The target was the winged helix-turn-helix transcription repressor HrcA DNA-binding domain-containing protein from Haloarculaceae.

Target sequence: MSPSPHSVLVTIVERTRETGEAVTAREIALAIDASEAALDEPIDALCACDLLEATARGYRPTVTAHELLALDVDFEDVLVVDVVEE

Starting nanobody, numbered sequentially along the chain: QVQLQESGGGLVQAGGSLRLSCTTSGLTFRISALSWFRQAPGEEREFVGAIAWTSDDTDYADSVKGRFTISRDNAKNTFYLQMNSLKTEDTAVYYCAADRGPGSRDAEDYDYWGQGTQVTVSS

Predicted starting complex, target first:
């Protein structure tokens, strides 16, 4: 069962806030009690929507992700809009 | 099936420069990072540096900071390691490695490896 993109993004934002560093797939998997393979699809979706970026040191939330958190909008609505706009 | 091929190794005198290339092909899935590692005889593979696939974000080992630079040319599917101010300690087989995830200093995080290219720095 794959974790939702929303739960994955929230986890990354929280850990980045706590440590100031990019987060590895292994760290995310441990935090949400999932396999690394289960993260492939939600991470791909977040990257495709410009909410997450892969860096030289791990994953980090983008400026877009931080702006959405500040607006307190539903991430599912954002993901749907990006798919339609293609 | 991802294929990585290093080139550009050779013999160079201390203080000199050398540029290594790593050409990628056969990508059936997204690669998010590429890194360089090196291995001297009798040693474990040592992290040299990494670059994110979609940006200029980089990470370097302390031993090479300021001397080595990683760059990419997306049009050629090629990554480069520019090595300046070479020292005899830099003598090693240099490998490029790729992964679906972000860059990492741990060699075990990388699924795809080139065959390596020898760099020899003489005094």
């Amino acid at each position: 069962m794959s974790p939702s993109p929303h739960s994955v993004l929230v986890t990354i934002v929280e850990r980045t806030r706590e440590t100031g560093e990019a987060v590895t797939a292994r760290e995310i998997a441990l935090a949400i009690d999932a396999s690394e393979a289960a993260l492939d699809e939600p991470i791909d979706a977040l990257c495709a929507c410009d909410l997450l970026e892969a860096t030289a040191r791990g994953y980090r939330p983008t400026v877009t992700a931080h702006e959405l958190l500040a607006l307190d909008v539903d991430f599912e609505d954002v993901l749907v809009v990006d798919v339609v706009e293609e | 099936q991802v294929q990585l091929q290093e080139s550009g190794g050779g013999l160079v005198q201390a203080g000199g420069s050398l540029r290594l290339s790593c050409t990628t092909s056969g990508l059936t899935f997204r690669i998010s990072a590429l890194s360089w590692f090196r291995q001297a005889p009798g040693e474990e593979r040592e992290f040299v540096g990494a670059i994110a696939w979609t940006s200029d974000d980089t990470d370097y080992a302390d031993s090479v900071k300021g001397r080595f630079t990683i760059s990419r040319d997306n049009a050629k599917n090629t990554f480069y390691l520019q090595m300046n101010s070479l020292k005899t300690e830099d003598t090693a087989v240099y490998y490029c490695a790729a992964d679906r995830g972000p860059g990492s200093r741990d060699a075990e995080d990388y699924d795809y490896w080139g065959q390596g290219t020898q760099v020899t720095v003489s005094s």

All structures and binding outcomes here were computed, and none was measured experimentally.

## Variant 1: P102A

This edit replaced a proline in CDR3 of the starting design, which had no reliable placement on the target. Predicted affinity was higher, and the variant became the reference. A102 nestled against target A54, G58 and Y59, with a backbone hydrogen bond to Y59. Alanine has the backbone NH that proline lacks and allows more conformations, either of which may have helped.

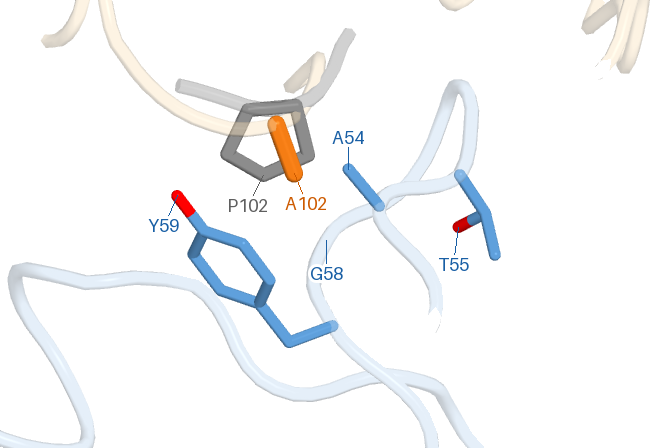
P102A beside target A54, G58 and Y59, with the old side chain gray, the new one orange and target residues blue. The close-ups each come from a single predicted structure, whose polar contacts are dashed; the text counts only contacts that most of the models share.

## Variant 2: G101Y

The neighboring CDR3 glycine only grazed target Y59. With tyrosine there, predicted affinity was lower, and the reference stayed. The complex could not be modelled confidently, leaving no contacts to explain the loss.

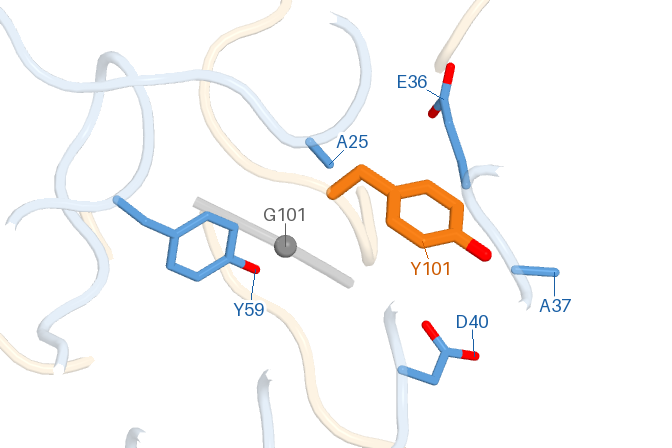
G101Y near target A25, E36, D40 and Y59.

## Variant 3: A33L and S104Y

A33 in CDR1 had no consistent partner, while S104 in CDR3 shared a backbone-to-backbone hydrogen bond with target A56. The pair lowered predicted affinity and was dropped. No dependable pose emerged, and neither edit could be blamed individually.

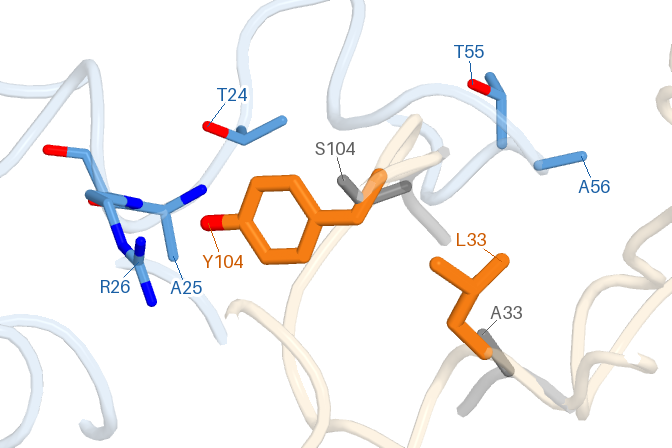
A33L and S104Y overlaid on the reference pose, near target T24, R26 and A56.

## Variant 4: A52I and S104M

A52 in CDR2 rested against target T55, and binder S104 had its backbone bond to target A56. Predicted affinity came out lower, so neither edit was kept. Branched isoleucine may have crowded a snug site, but the placement was too uncertain to tell.

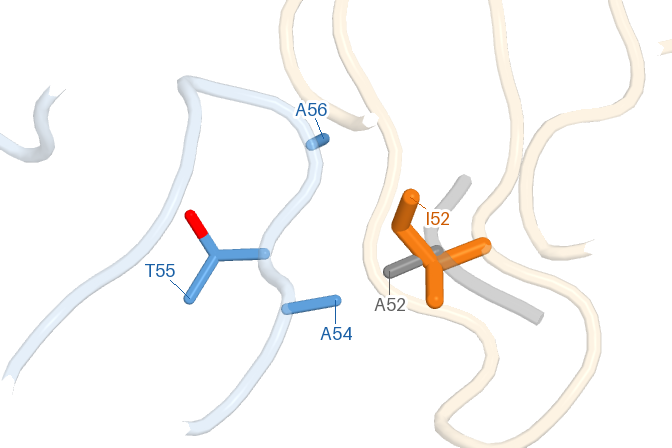
A52I beside target A54, T55 and A56.

## Variant 5: S55I and G101Y

S55 in CDR2 made only glancing contact with target A54, as binder G101 did with target Y59. Together the edits gave higher predicted affinity and a new reference.

I55 lay against target E53 and T55. Y101 packed against target A25, E36 and Y59, hydrogen bonding to D40 and the E36 backbone. Binder D57 lost its packing against target T55, and binder S104 its bond to target A56. Since G101Y alone had hurt, S55I apparently made the difference, perhaps by anchoring CDR2 on the nonpolar parts of the target's strand.

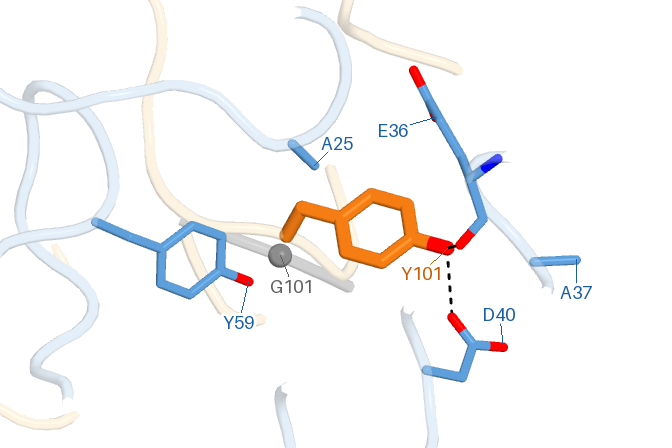
G101Y among target A25, E36, D40 and Y59.

## Variant 6: Y101T and G103N

In CDR3, Y101 spanned target A25, E36, D40 and Y59, while G103 made backbone hydrogen bonds with target T55 and G58. Predicted affinity was far lower, and the reference stood.

T101 touched target D40 and bonded to Y59 through its own backbone, and N103 bonded to the target backbone at T55 and G58. CDR1 gained contacts with target C47 and Y59, but binder A102 lost its packing against target A54 and G58 and its bond to Y59. Unseating that alanine plausibly outweighed the gains.

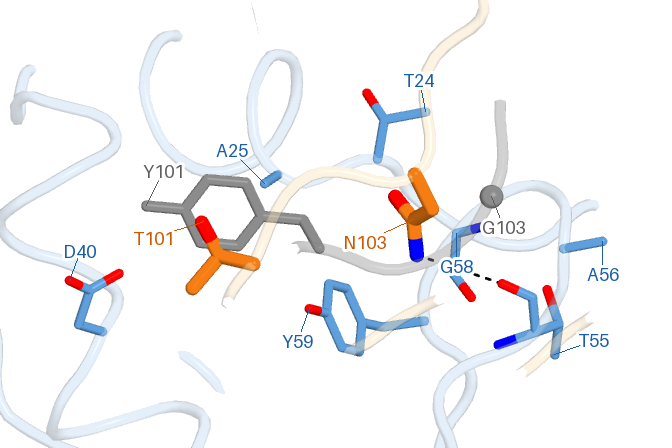
Y101T and G103N with target D40, T55, G58 and Y59.

## Variant 7: A33L

Binder A33, still without a steady partner, was now edited alone. Predicted affinity was essentially unchanged, and alanine was retained. L33 reached target A56, but binder Y101 came off target Y59 and binder G103 lost its backbone bonds, so gains and losses may have cancelled.

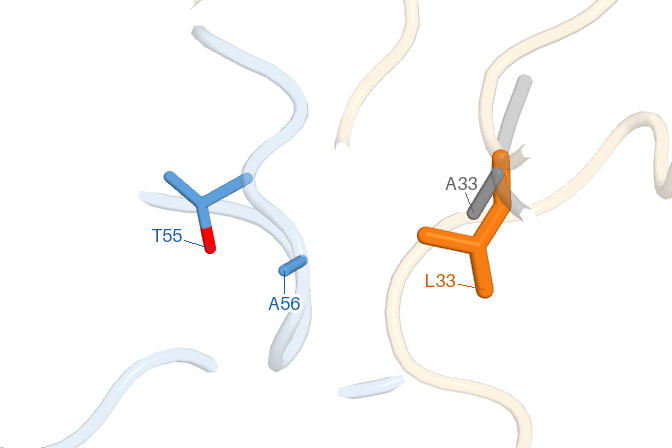
A33L next to target T55 and A56.

## Variant 8: Y101I and D109S

Binder Y101 supplied packing and hydrogen bonds around target E36 and D40. D109 in CDR3 formed a salt bridge with target R26, though it also sat near the like-charged E36. The variant had much lower predicted affinity and was discarded.

I101 touched only target A25, S109 had no lasting contact, and binder G103 lost its backbone bonds. Removing the salt bridge was a plausible cost, though it was not isolated.

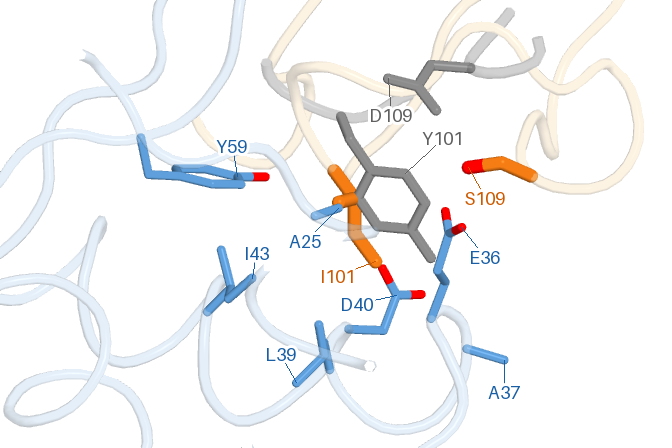
Y101I and D109S with target A25, E36, D40 and Y59.

## Variant 9: I55W

Binder I55 leaned on target E53 and T55. Tryptophan made predicted affinity lower, so isoleucine stayed. W55 held target E53 but lost T55, suggesting that a broad, flat ring fitted this strand less well than a compact branched chain.

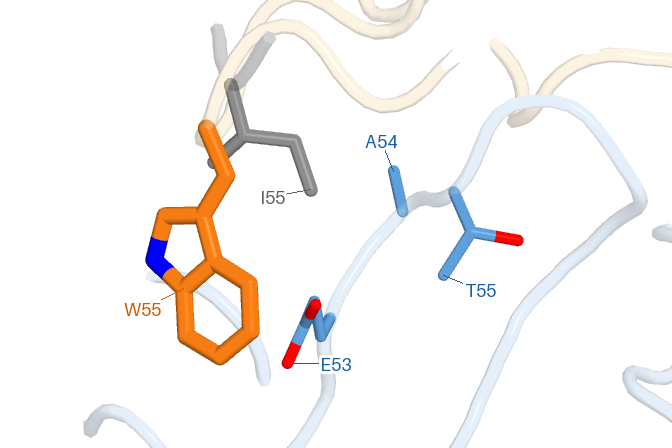
I55W beside target E53, A54 and T55.

## Variant 10: R30H and S104Y

R30 in CDR1 formed a salt bridge with target D44, and binder S104 by now only brushed target T24 and A56. Predicted affinity was higher, and both edits entered the reference.

H30 hydrogen bonded to target D44. Y104 packed against target T24 and R26 and bonded to E36 and the R26 backbone. Binder D59 gained packing against target A56, while binder Y101 left target Y59 and binder G103 lost its backbone bonds. Tyrosine's ring and hydroxyl offer a likely explanation, but S104Y had also been part of a losing pair and was never tested alone.

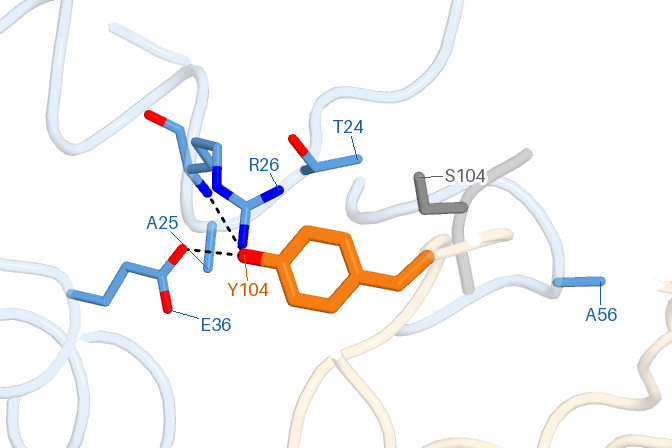
S104Y among target T24, R26 and E36.

## Variant 11: S32K and A102N

S32 in CDR1 skimmed target A54 and Y59, and binder A102 sat closely against both and against target G58. Predicted affinity was far lower, and the edits were rejected. No trustworthy pose remained, possibly because two larger polar side chains overfilled the same small patch.

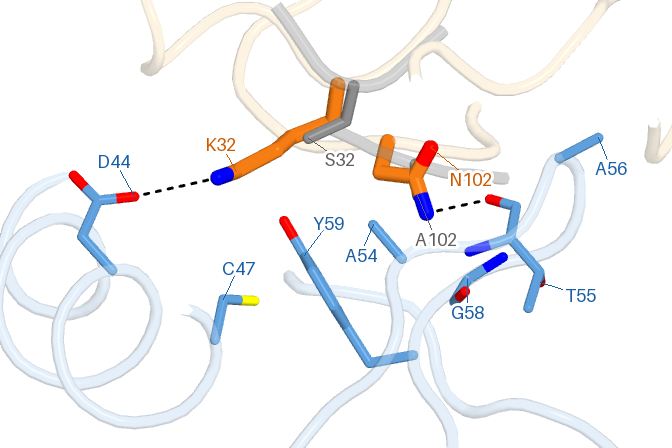
S32K and A102N near target A54, G58 and Y59.

## Variant 12: D57Y and G103R

D57 in CDR2 hydrogen bonded to the backbone of target A56, while binder G103 lightly touched target T24 and the T55 to G58 stretch. Much lower predicted affinity left the reference in place. The nanobody had no settled position. Lack of room for arginine or loss of the aspartate's bond could have been responsible.

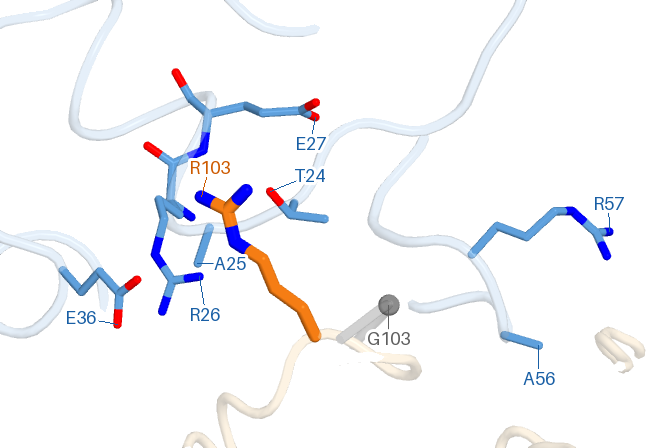
G103R overlaid on the reference pose, near target T24, R26, A56 and R57.

## Variant 13: D57E and R100G

Binder D57 held the target's A56 backbone, and R100 in CDR3 formed salt bridges with target D40 and D44. This pair was set aside with far lower predicted affinity.

E57 packed against target T55 and paired with R57, but G100 made no steady contact. The pose shifted, costing binder D59 its packing against target A56 and binder Y101 its packing against target D40. The arginine had probably tethered CDR3 to the acidic helix.

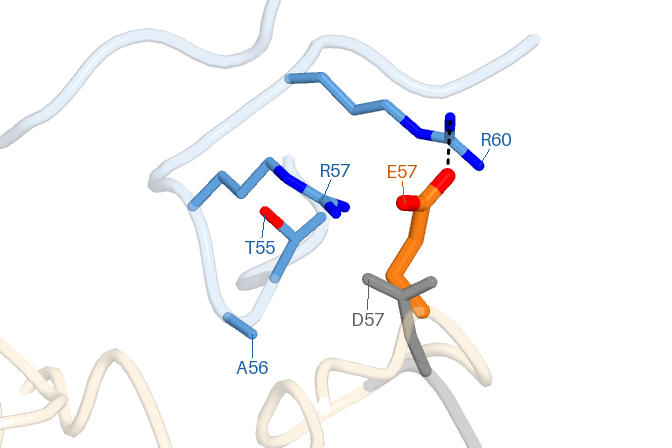
D57E with target T55, A56, R57 and R60.

## Variant 14: D59V and R100N

D59 in CDR2 touched target A56 and formed a salt bridge with target R57, while binder R100 engaged target D40 and D44. Predicted affinity was again much lower, and the reference held. No convincing pose was found, consistent with removing two complementary charges at once.

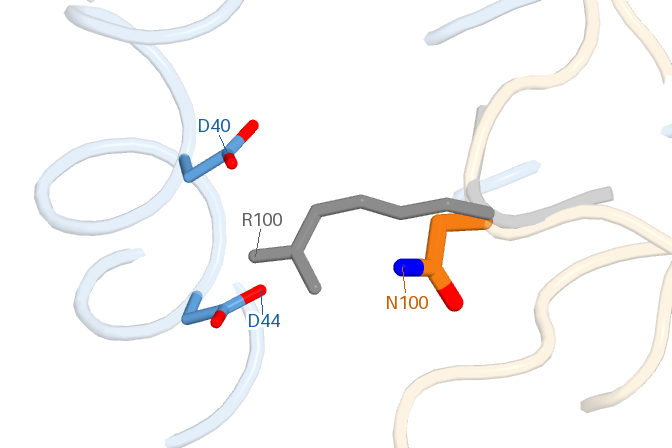
R100N overlaid on the reference pose, beside target D40 and D44.

## Variant 15: Y104R

Binder Y104 covered target T24 and R26, with hydrogen bonds to E36 and the R26 backbone. This single edit sent predicted affinity far lower, so tyrosine stayed. R104 made only a salt bridge with target E36, apparently a poor trade for the ring's packing and the hydrogen bonds.

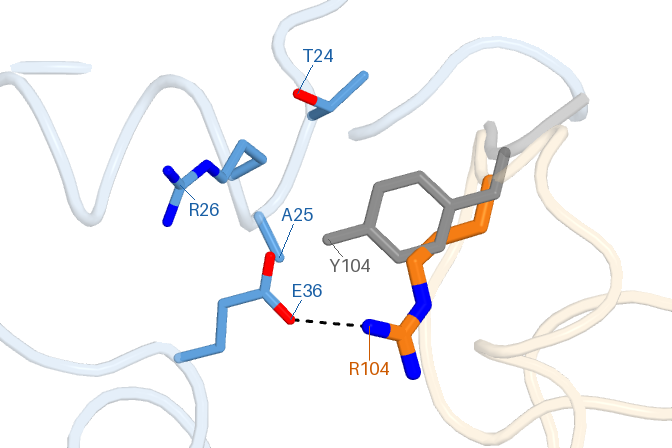
Y104R near target T24, R26 and E36.

## Variant 16: Y101G and A102P

These edits restored two starting residues. Y101 had contacted target A25, E36 and D40, and A102 target A54, G58 and Y59. Predicted affinity was far lower, and the reversions were dropped. As at the start, the placement was unreliable, which fits proline disrupting the backbone bond to target Y59.

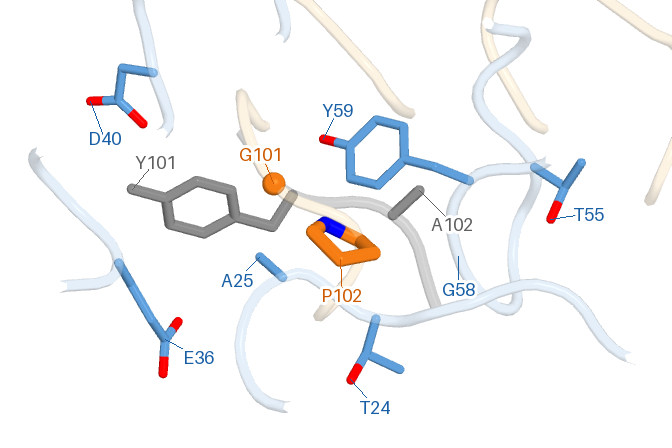
Y101G and A102P with target E36, D40, G58 and Y59.

## Variant 17: S32A and Y101D

Binder S32 lay at the edge of target A54 and Y59. Binder Y101 packed against target A25, E36 and D40 and hydrogen bonded to D40. Predicted affinity was higher, and both edits were kept.

A32 made the same faint contacts as serine. D101 hydrogen bonded to target Y59 but sat near the negatively charged E36 and D40, and binder D59 lost its packing against target A56. These contacts do not readily explain the gain.

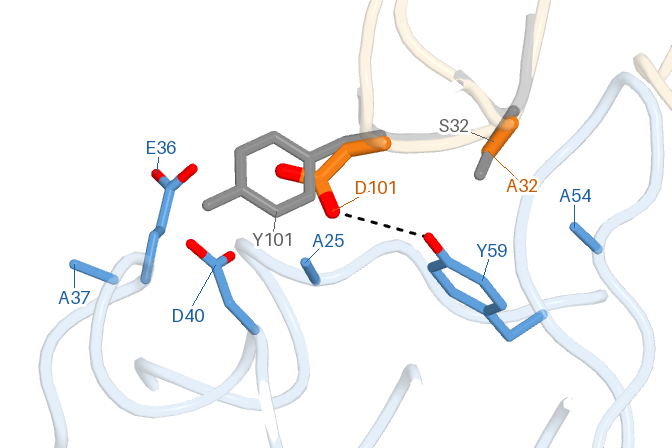
S32A and Y101D with target E36, D40, A54 and Y59.

## The final design

Variant 17 was the best overall, carrying R30H, S32A, S55I, G101D, P102A and S104Y. It had a confidently modelled interface and far higher predicted affinity than the start.

Final sequence: QVQLQESGGGLVQAGGSLRLSCTTSGLTFHIAALSWFRQAPGEEREFVGAIAWTIDDTDYADSVKGRFTISRDNAKNTFYLQMNSLKTEDTAVYYCAADRDAGYRDAEDYDYWGQGTQVTVSS

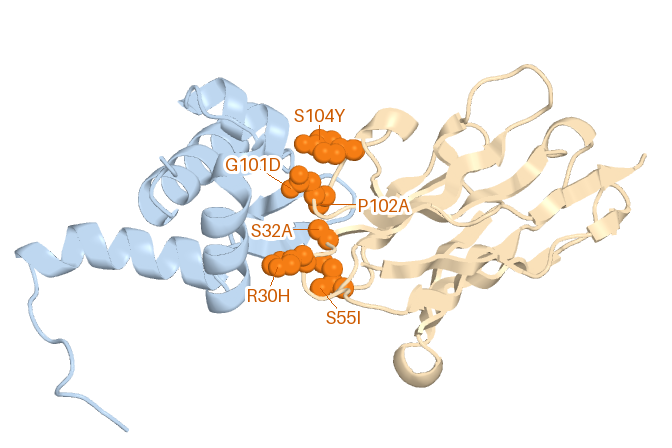
The final complex, with the target pale blue, the binder pale orange and side chains that differ from the start as orange spheres.

The predictions favor a binder with alanine at 102 against the target's strands and tyrosine at 104 against target T24 and R26. In CDR2 they favor compact nonpolar packing from A52 and I55. Complementary charges surround these contacts: binder R100 meets target D40 and D44, binder D59 meets target R57, and binder D109 meets target R26. Binder H30 and D57 add hydrogen bonds, although these charged and polar positions were only edited in pairs. Position 101 depended on context and did not require a ring.

The predictions argue against proline at 102, tryptophan at 55 and arginine at 104. Less directly, they also discourage enlarging binder A102 or G103, or removing the charges that form the salt bridges.